Point mutations in a minibinder against GrpE

The target was protein GrpE from Thermoplasmata, possibly a single domain of it.

Target sequence: MTKKTKNKGKNDSKKSEKLTKVEITLQEELDKVYLDLKNQKDKLLRCYADFDNYKKRVEKEKKSNEQRIKKIYLSEILDFKELFLQALDDENPKEGLRILVNKLEQFFESEKIKYIECIGKSFNHELHHAVSTIELDDTEDNIVIEEIKKGYLVEDYVLRPAHVIVAKKKCEEEEINE

Starting binder sequence: MKEVEEVEEAFKNGDFKKVMKTAIKQMERFERAALSDDNDPYYKAGREVFEIFAVIREEFHEFEAN

Computed backbone of the complex, before any changes:
Amino acid sequence: MTKKTKNKGKNDSKKSEKLTKVEITLQEELDKVYLDLKNQKDKLLRCYADFDNYKKRVEKEKKSNEQRIKKIYLSEILDFKELFLQALDDENPKEGLRILVNKLEQFFESEKIKYIECIGKSFNHELHHAVSTIELDDTEDNIVIEEIKKGYLVEDYVLRPAHVIVAKKKCEEEEINE
Amino acid sequence: MKEVEEVEEAFKNGDFKKVMKTAIKQMERFERAALSDDNDPYYKAGREVFEIFAVIREEFHEFEAN
């Protein structure tokens, strides 16, 4: 019987007990990680649900605002239609139309409708519609030189683009000779 | 839009009743579109009415300037 063997046996028993305690501790760590994962997953699912509810609320309010705006403009158009019908029955249609145009001016001012600036500006495909191009020697490339039809803005919204003629600087000028 | 061309031609001919009739037809198209649940027809028809109004305003000013 050697002290080393018994001490080793006793040390091996303590190692076996420590290994059992290490395995229990590792299982507890694993359980904590799985619980944290579950809790994060549950938070994510709640976040998705909250986002879906937010999207539904925003869409509902968007539709409600659209209906309110539609009602306002429908009422204004019905009022203009009545005015046009009355003017159509007028024995002096030019004077009837003058009164209507004055009301159209007021309407355009209340809606903040503006002309699109185009002559002398660079062509902007968001504001302008090019009807044709003209080759010119003495102007910058892609400059608007003529307005065919007026365009209109409502604040940042293009109601109708301006119809324009755009100048093109000729490559033939650069080559000099035909 | 053909209705814009109709208004422009009506002003050249001094046919102010035709100007008003064309505008009324556009407003009636808008009224019908406003009954739809689909916003695309409503938006398009509304823009067409505003365009007709803008054309009438501009053409009348040009007519009176001459």

All structures and outcomes reported here were predicted computationally, and none has been tested by experiment.

The first variant carried N39F, in the binder's third helix, where Asn39 had formed hydrogen bonds with target Glu66 and Lys70. The mutation was expected to make little difference, and the starting design remained the incumbent. Phe39 lay against target Glu66, Ile69 and Lys70, while binder residues Ala34 and Tyr42 picked up hydrogen bonds involving backbone atoms. The new contacts may simply have offset the lost polar ones.

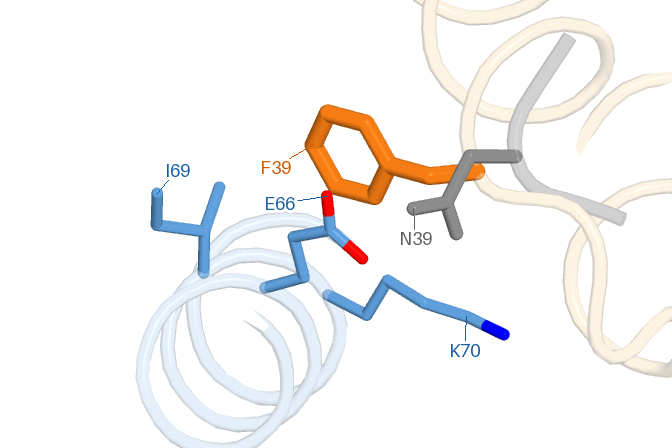
N39F beside target Glu66, Ile69 and Lys70, with the old side chain in gray, the new one in orange and target residues in blue. Each close-up shows one of several predicted models, with close polar atoms joined by dashes; the text counts only contacts that most of the models share.

Y42F removed the hydroxyl from binder Tyr42, also in the third helix, which had rested against target Lys70 and hydrogen bonded to its backbone. Neither help nor harm was expected, and the mutation was not kept. Phe42 retained the contact with Lys70 without the hydrogen bond, suggesting that the hydroxyl contributed little.

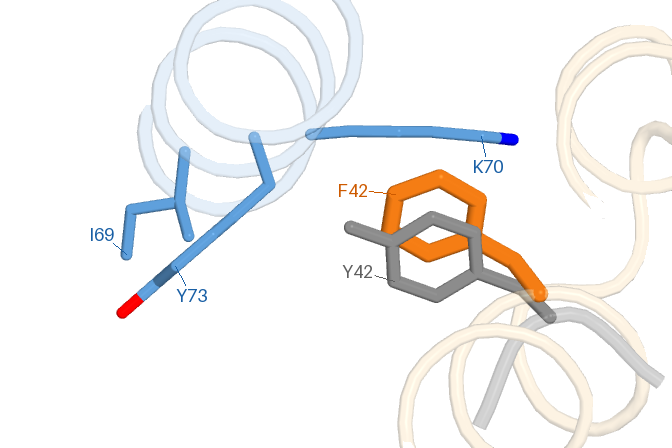
Y42F with target Ile69, Lys70 and Tyr73.

Farther along that helix, R57M replaced an arginine that had contacted target Glu105 and Phe108, forming a salt bridge with the former and a hydrogen bond with Tyr115. This mutation was expected to help, and the variant became the incumbent. Met57 gave up both polar interactions but stayed against Glu105 and Phe108 and also reached target Val101 and Leu104. Elsewhere, binder Ile24, Glu31 and Phe50 gained contacts with target Lys81, Leu74 and Phe108, respectively, while Tyr42 lost its hydrogen bond and Phe50 left target Phe107. The site was largely hydrophobic, so a flexible, uncharged side chain probably suited it better than arginine, whose charged end is costly to remove from water.

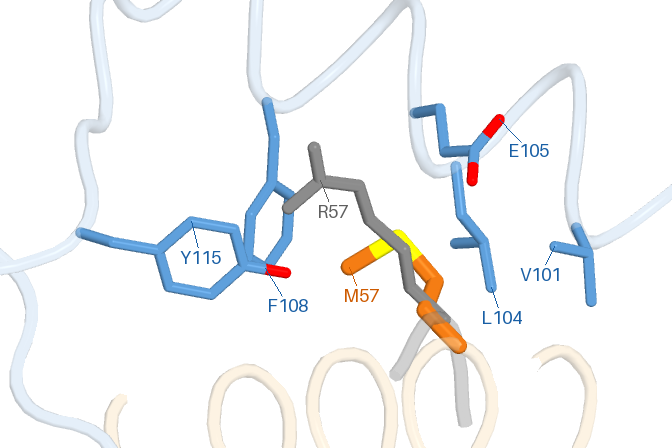
R57M with target Val101, Leu104, Glu105, Phe108 and Tyr115.

E64W put a large aromatic residue near the binder's C terminus, where the incumbent's Glu64 only grazed target Lys94 and Arg98. The predicted outcome was essentially unchanged, so Glu64 stayed. Trp64 settled against target Lys94 and Leu97, but among other shifts binder Glu51 lost its salt bridge with target Arg160. Added hydrophobic surface at this end of the helix apparently brought no net benefit.

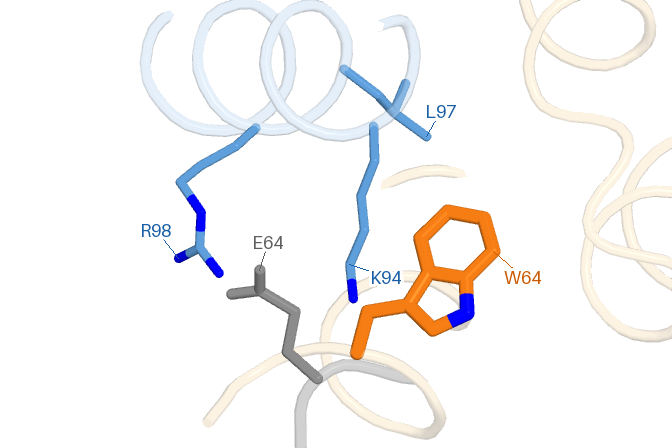
E64W with target Lys94, Leu97 and Arg98.

M57E exchanged the binder methionine lying against target Val101, Leu104, Glu105 and Phe108 for an acidic residue. It was expected to hurt, and Met57 was retained. Glu57 still touched Glu105 and Phe108 but no longer reached Val101 or Leu104, and its negative charge sat close to that of Glu105. Repulsion and the loss of hydrophobic contact were both likely causes, and a new salt bridge between binder Glu28 and target Lys81 evidently did not compensate.

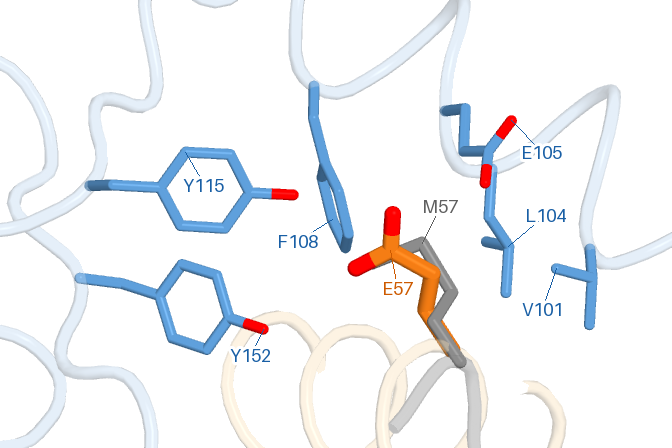
M57E with target Val101, Leu104, Glu105, Phe108, Tyr115 and Tyr152.

In the binder's second helix, F30Y added a hydroxyl to a ring that contacted target Tyr73, Leu74 and Ile77. The variant was expected to perform much like the incumbent and was set aside. Tyr30 kept the same partners, although binder Phe50 shifted from target Phe108 and Tyr152 to Phe107. Either ring seemed able to cover this patch, and the hydroxyl found no hydrogen bond to the target.

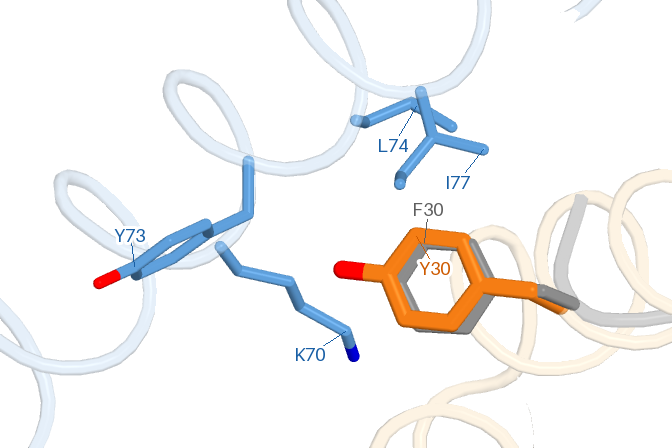
F30Y with target Lys70, Tyr73, Leu74 and Ile77.

F53S shortened a residue of the third helix that had been surrounded by target Ile77, Phe80, Phe84, Leu104 and Phe108. No appreciable effect was predicted, and the incumbent kept Phe53. Ser53 touched only Leu104 and Phe108, and the nearby binder residues Ala54 and Ile56 lost contacts with target Phe108 and Phe84, respectively, while binder Ile24 gained one with target Leu88. Removing a ring from such hydrophobic surroundings would ordinarily be costly, and the contacts did not explain why it was tolerated here.

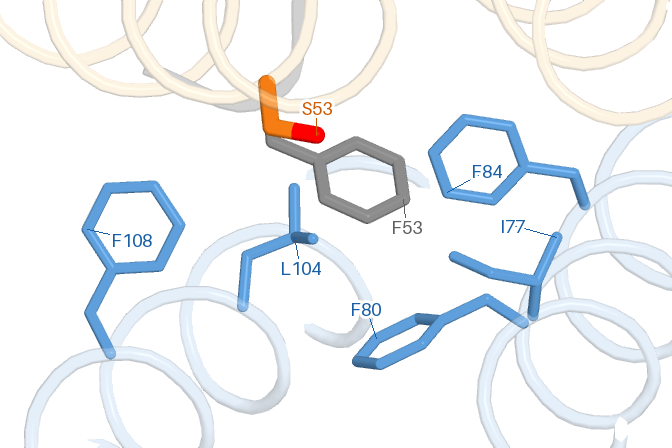
F53S with target Ile77, Phe80, Phe84, Leu104 and Phe108.

M57I substituted a branched hydrophobic side chain for the binder methionine that spanned target Val101, Leu104, Glu105 and Phe108. It was expected to be about neutral and was not adopted. Ile57 lost Val101 but held the others. Its contact with Leu104, which methionine shared and neither arginine nor glutamate made, suggested that nonpolar bulk in this part of the site mattered more than methionine's particular shape.

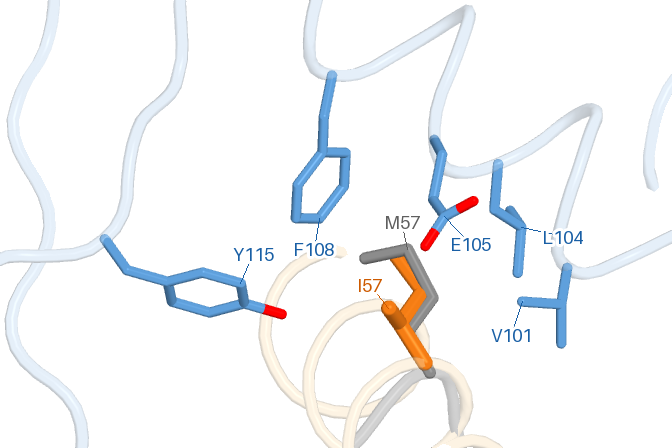
M57I with target Val101, Leu104, Glu105, Phe108 and Tyr115.

Q26E introduced a negative charge in the second helix, at a binder glutamine with no persistent target contact. The prediction hardly moved, and the incumbent stood. Glu26 likewise made no lasting contact, which probably explained why the charge had so little effect.

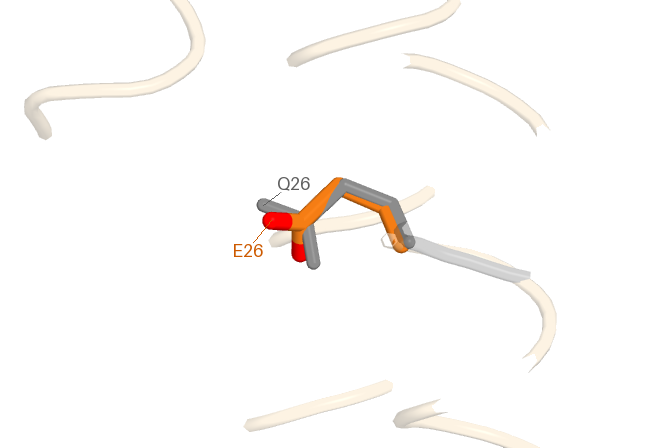
Q26E, with no target residue near enough to be drawn.

N39D placed an acid at binder Asn39, which in the incumbent hydrogen bonded to target Lys70. This mutation was expected neither to help nor to hurt, and Asn39 remained. Asp39 formed a salt bridge with Lys70 but also approached the like charge of target Glu66. Attraction and repulsion may have cancelled, although the similar result with phenylalanine suggested that the position was simply permissive.

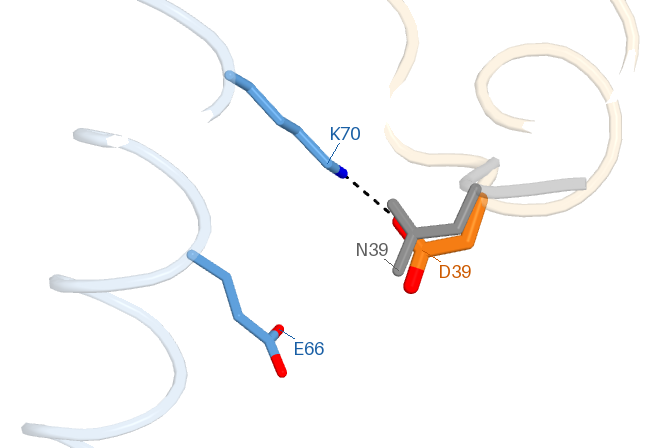
N39D with target Glu66 and Lys70.

A23D altered a small residue in the binder's second helix that sat against target Phe84. It was expected to hurt severely and was discarded. The variant could not be placed on the target with confidence, so no new contacts could be assigned. Judging from the incumbent, aspartate would have brought both extra volume and a charge into a close nonpolar contact with the aromatic ring.

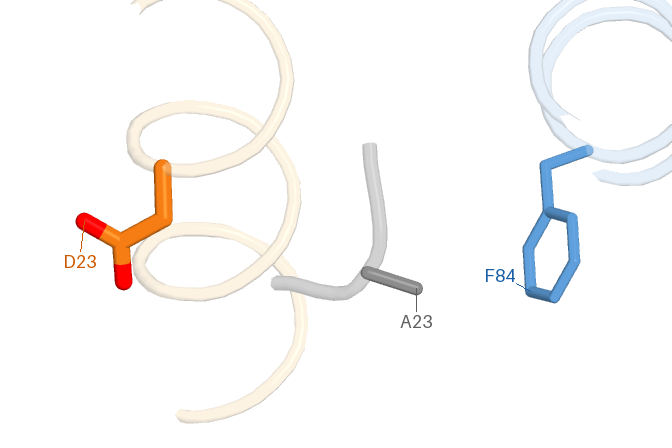
A23D laid onto the incumbent's pose, with target Phe84.

A54V enlarged an alanine in the third helix that touched target Phe108 and Tyr152. The expected result was on a par with the incumbent, which was retained. Val54 contacted the same aromatic residues. There appeared to be room for a slightly larger nonpolar side chain, but it reached no new partner.

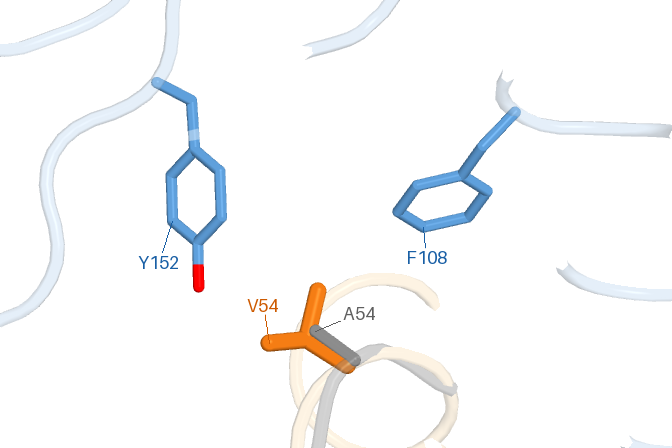
A54V with target Phe108 and Tyr152.

M57G removed the binder side chain that lay across target Val101, Leu104, Glu105 and Phe108. The predictions indicated that this would hurt, so methionine stayed. Gly57 made only a glancing contact with Val101, and binder Phe50 also moved off target Phe108 and Tyr152. Leaving the hydrophobic patch uncovered was the likely cause, in keeping with the other variants at this position, and glycine may also have destabilized the helix.

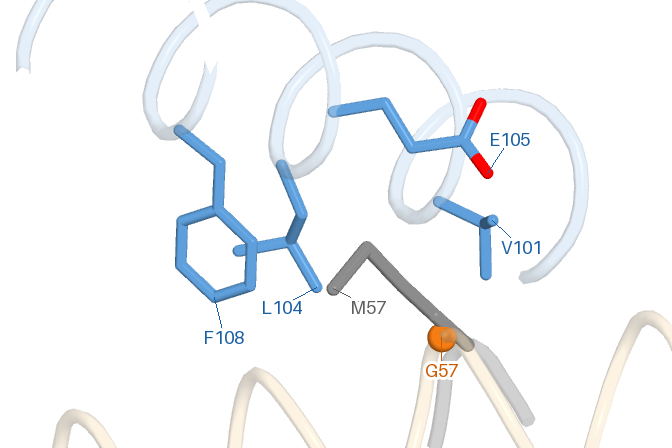
M57G with target Val101, Leu104, Glu105 and Phe108.

M20D changed a methionine in the binder's second helix that nestled among target Phe84, Ala87, Leu88, Pro93 and Leu100. The mutation was expected to hurt greatly and was not carried forward. No reliable binding arrangement emerged for the variant. The incumbent's structure suggested why: a short, charged aspartate could not fill this nonpolar pocket and would have given up its surrounding water without finding a compensating partner.

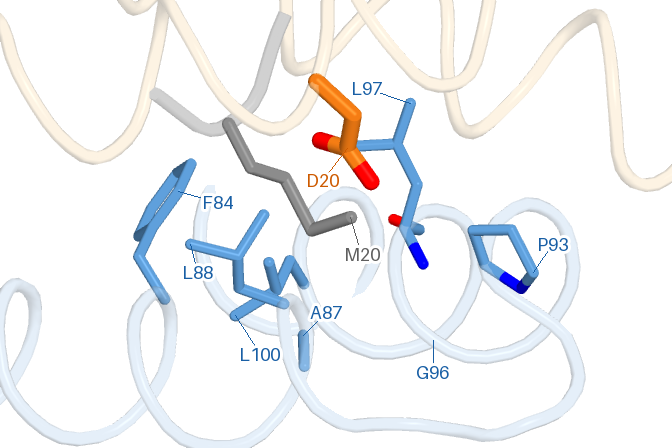
M20D laid onto the incumbent's pose, with target Phe84, Ala87, Leu88, Pro93, Gly96, Leu97 and Leu100.

A54P put proline in place of the binder alanine adjoining target Phe108 and Tyr152. This was expected to hurt, and the incumbent was unchanged. Pro54 kept both contacts, but binder Phe50 lost target Phe108 and Ile113, and binder Ile24 lost target Lys81, while a few new contacts appeared elsewhere. Because valine had been tolerated, size was an unlikely cause. Proline lacks the backbone amide hydrogen needed within a helix and probably distorted this one.

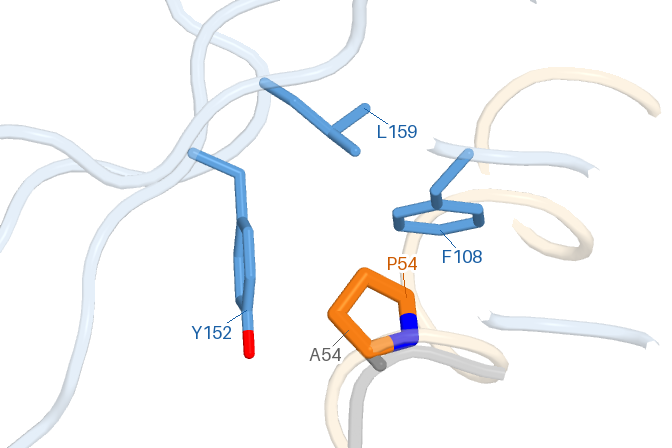
A54P with target Phe108, Tyr152 and Leu159.

Y42F was then examined in the background containing Met57, where binder Tyr42 leaned on target Lys70 without a hydrogen bond. Once more no real change was expected, and tyrosine was kept. Phe42 preserved the Lys70 contact, while binder Phe50 traded target Phe108 and Tyr152 for Tyr73 and Phe107. The hydroxyl thus appeared dispensable in both backgrounds.

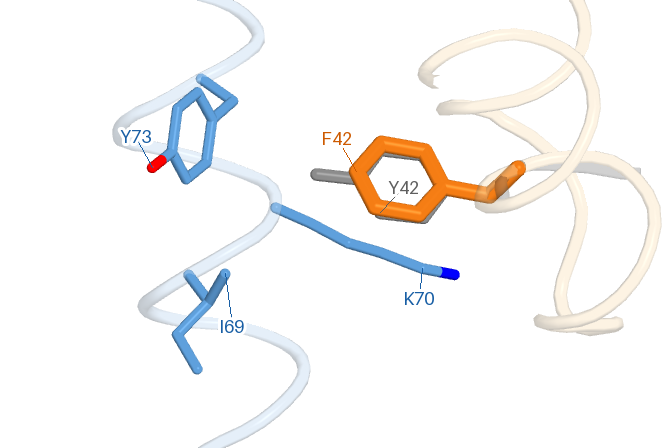
Y42F in the Met57 background, with target Ile69, Lys70 and Tyr73.

A23L introduced a larger, uncharged side chain at the binder alanine facing target Phe84. Leucine was expected to hurt, though less than aspartate had, and Ala23 was retained. Leu23 still touched Phe84 and gained no other partner. Nearby, target Lys81 lost its contact with binder Ile24 and formed a salt bridge with binder Glu28. Together, the variants at this position suggested a tight space in which extra bulk was unfavorable and charge more so.

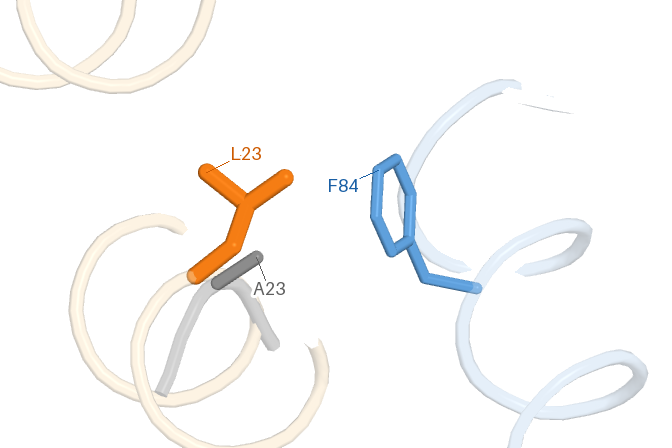
A23L with target Phe84.

F63T replaced an aromatic residue near the end of the third helix that had rested against target Lys94. The mutation was expected to help, and this variant became the incumbent. Thr63 only brushed Lys94, and binder Phe50, Ala54 and Met57 lost contacts with target Ile113, Phe108 and Val101, respectively. These losses did not account for the improvement. A smaller polar residue may have suited the charged edge of the site, where binder Glu64 now formed salt bridges with target Lys94 and Arg98, but this remained conjecture.

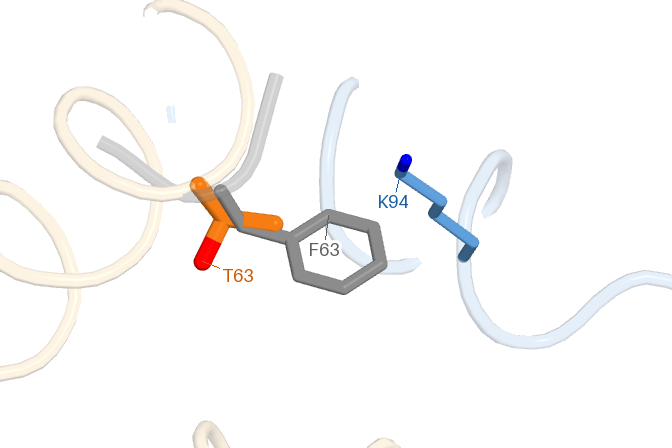
F63T with target Lys94.

The best design overall carried R57M/F63T. It had a confidently predicted interface and was expected to be a large improvement on the starting design.

Final binder sequence: MKEVEEVEEAFKNGDFKKVMKTAIKQMERFERAALSDDNDPYYKAGREVFEIFAVIMEEFHETEAN

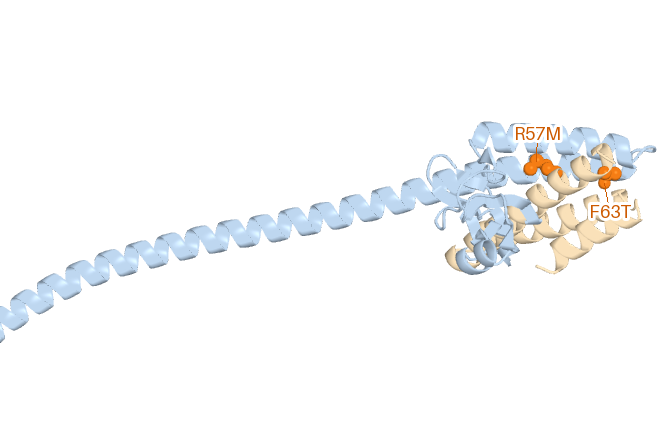
The final complex, with the target in pale blue, the binder in pale orange and the side chains that differ from the start as orange spheres.

Overall, the predictions favored a binder that covered the target's hydrophobic helical surfaces with its second and third helices. The most sensitive binder positions were 20, where methionine filled the pocket around target Phe84, Leu88 and Leu100; 23, where alanine fitted against Phe84 better than either larger residue; and 57, where methionine or isoleucine covered target Leu104 and Phe108. Binder Phe16, Ile24, Met27, Phe50 and Phe60 extended the modelled interface but were not varied. Position 30 accepted either phenylalanine or tyrosine, position 54 accepted alanine or valine, and position 63 did better with threonine than with phenylalanine. Binder positions 26, 39, 42 and 64 were indifferent to the changes tried, as was 53 despite its central location. The predictions argued against acidic residues at 20, 23 and 57, added bulk at 23, glycine at 57 and proline within the helix at 54.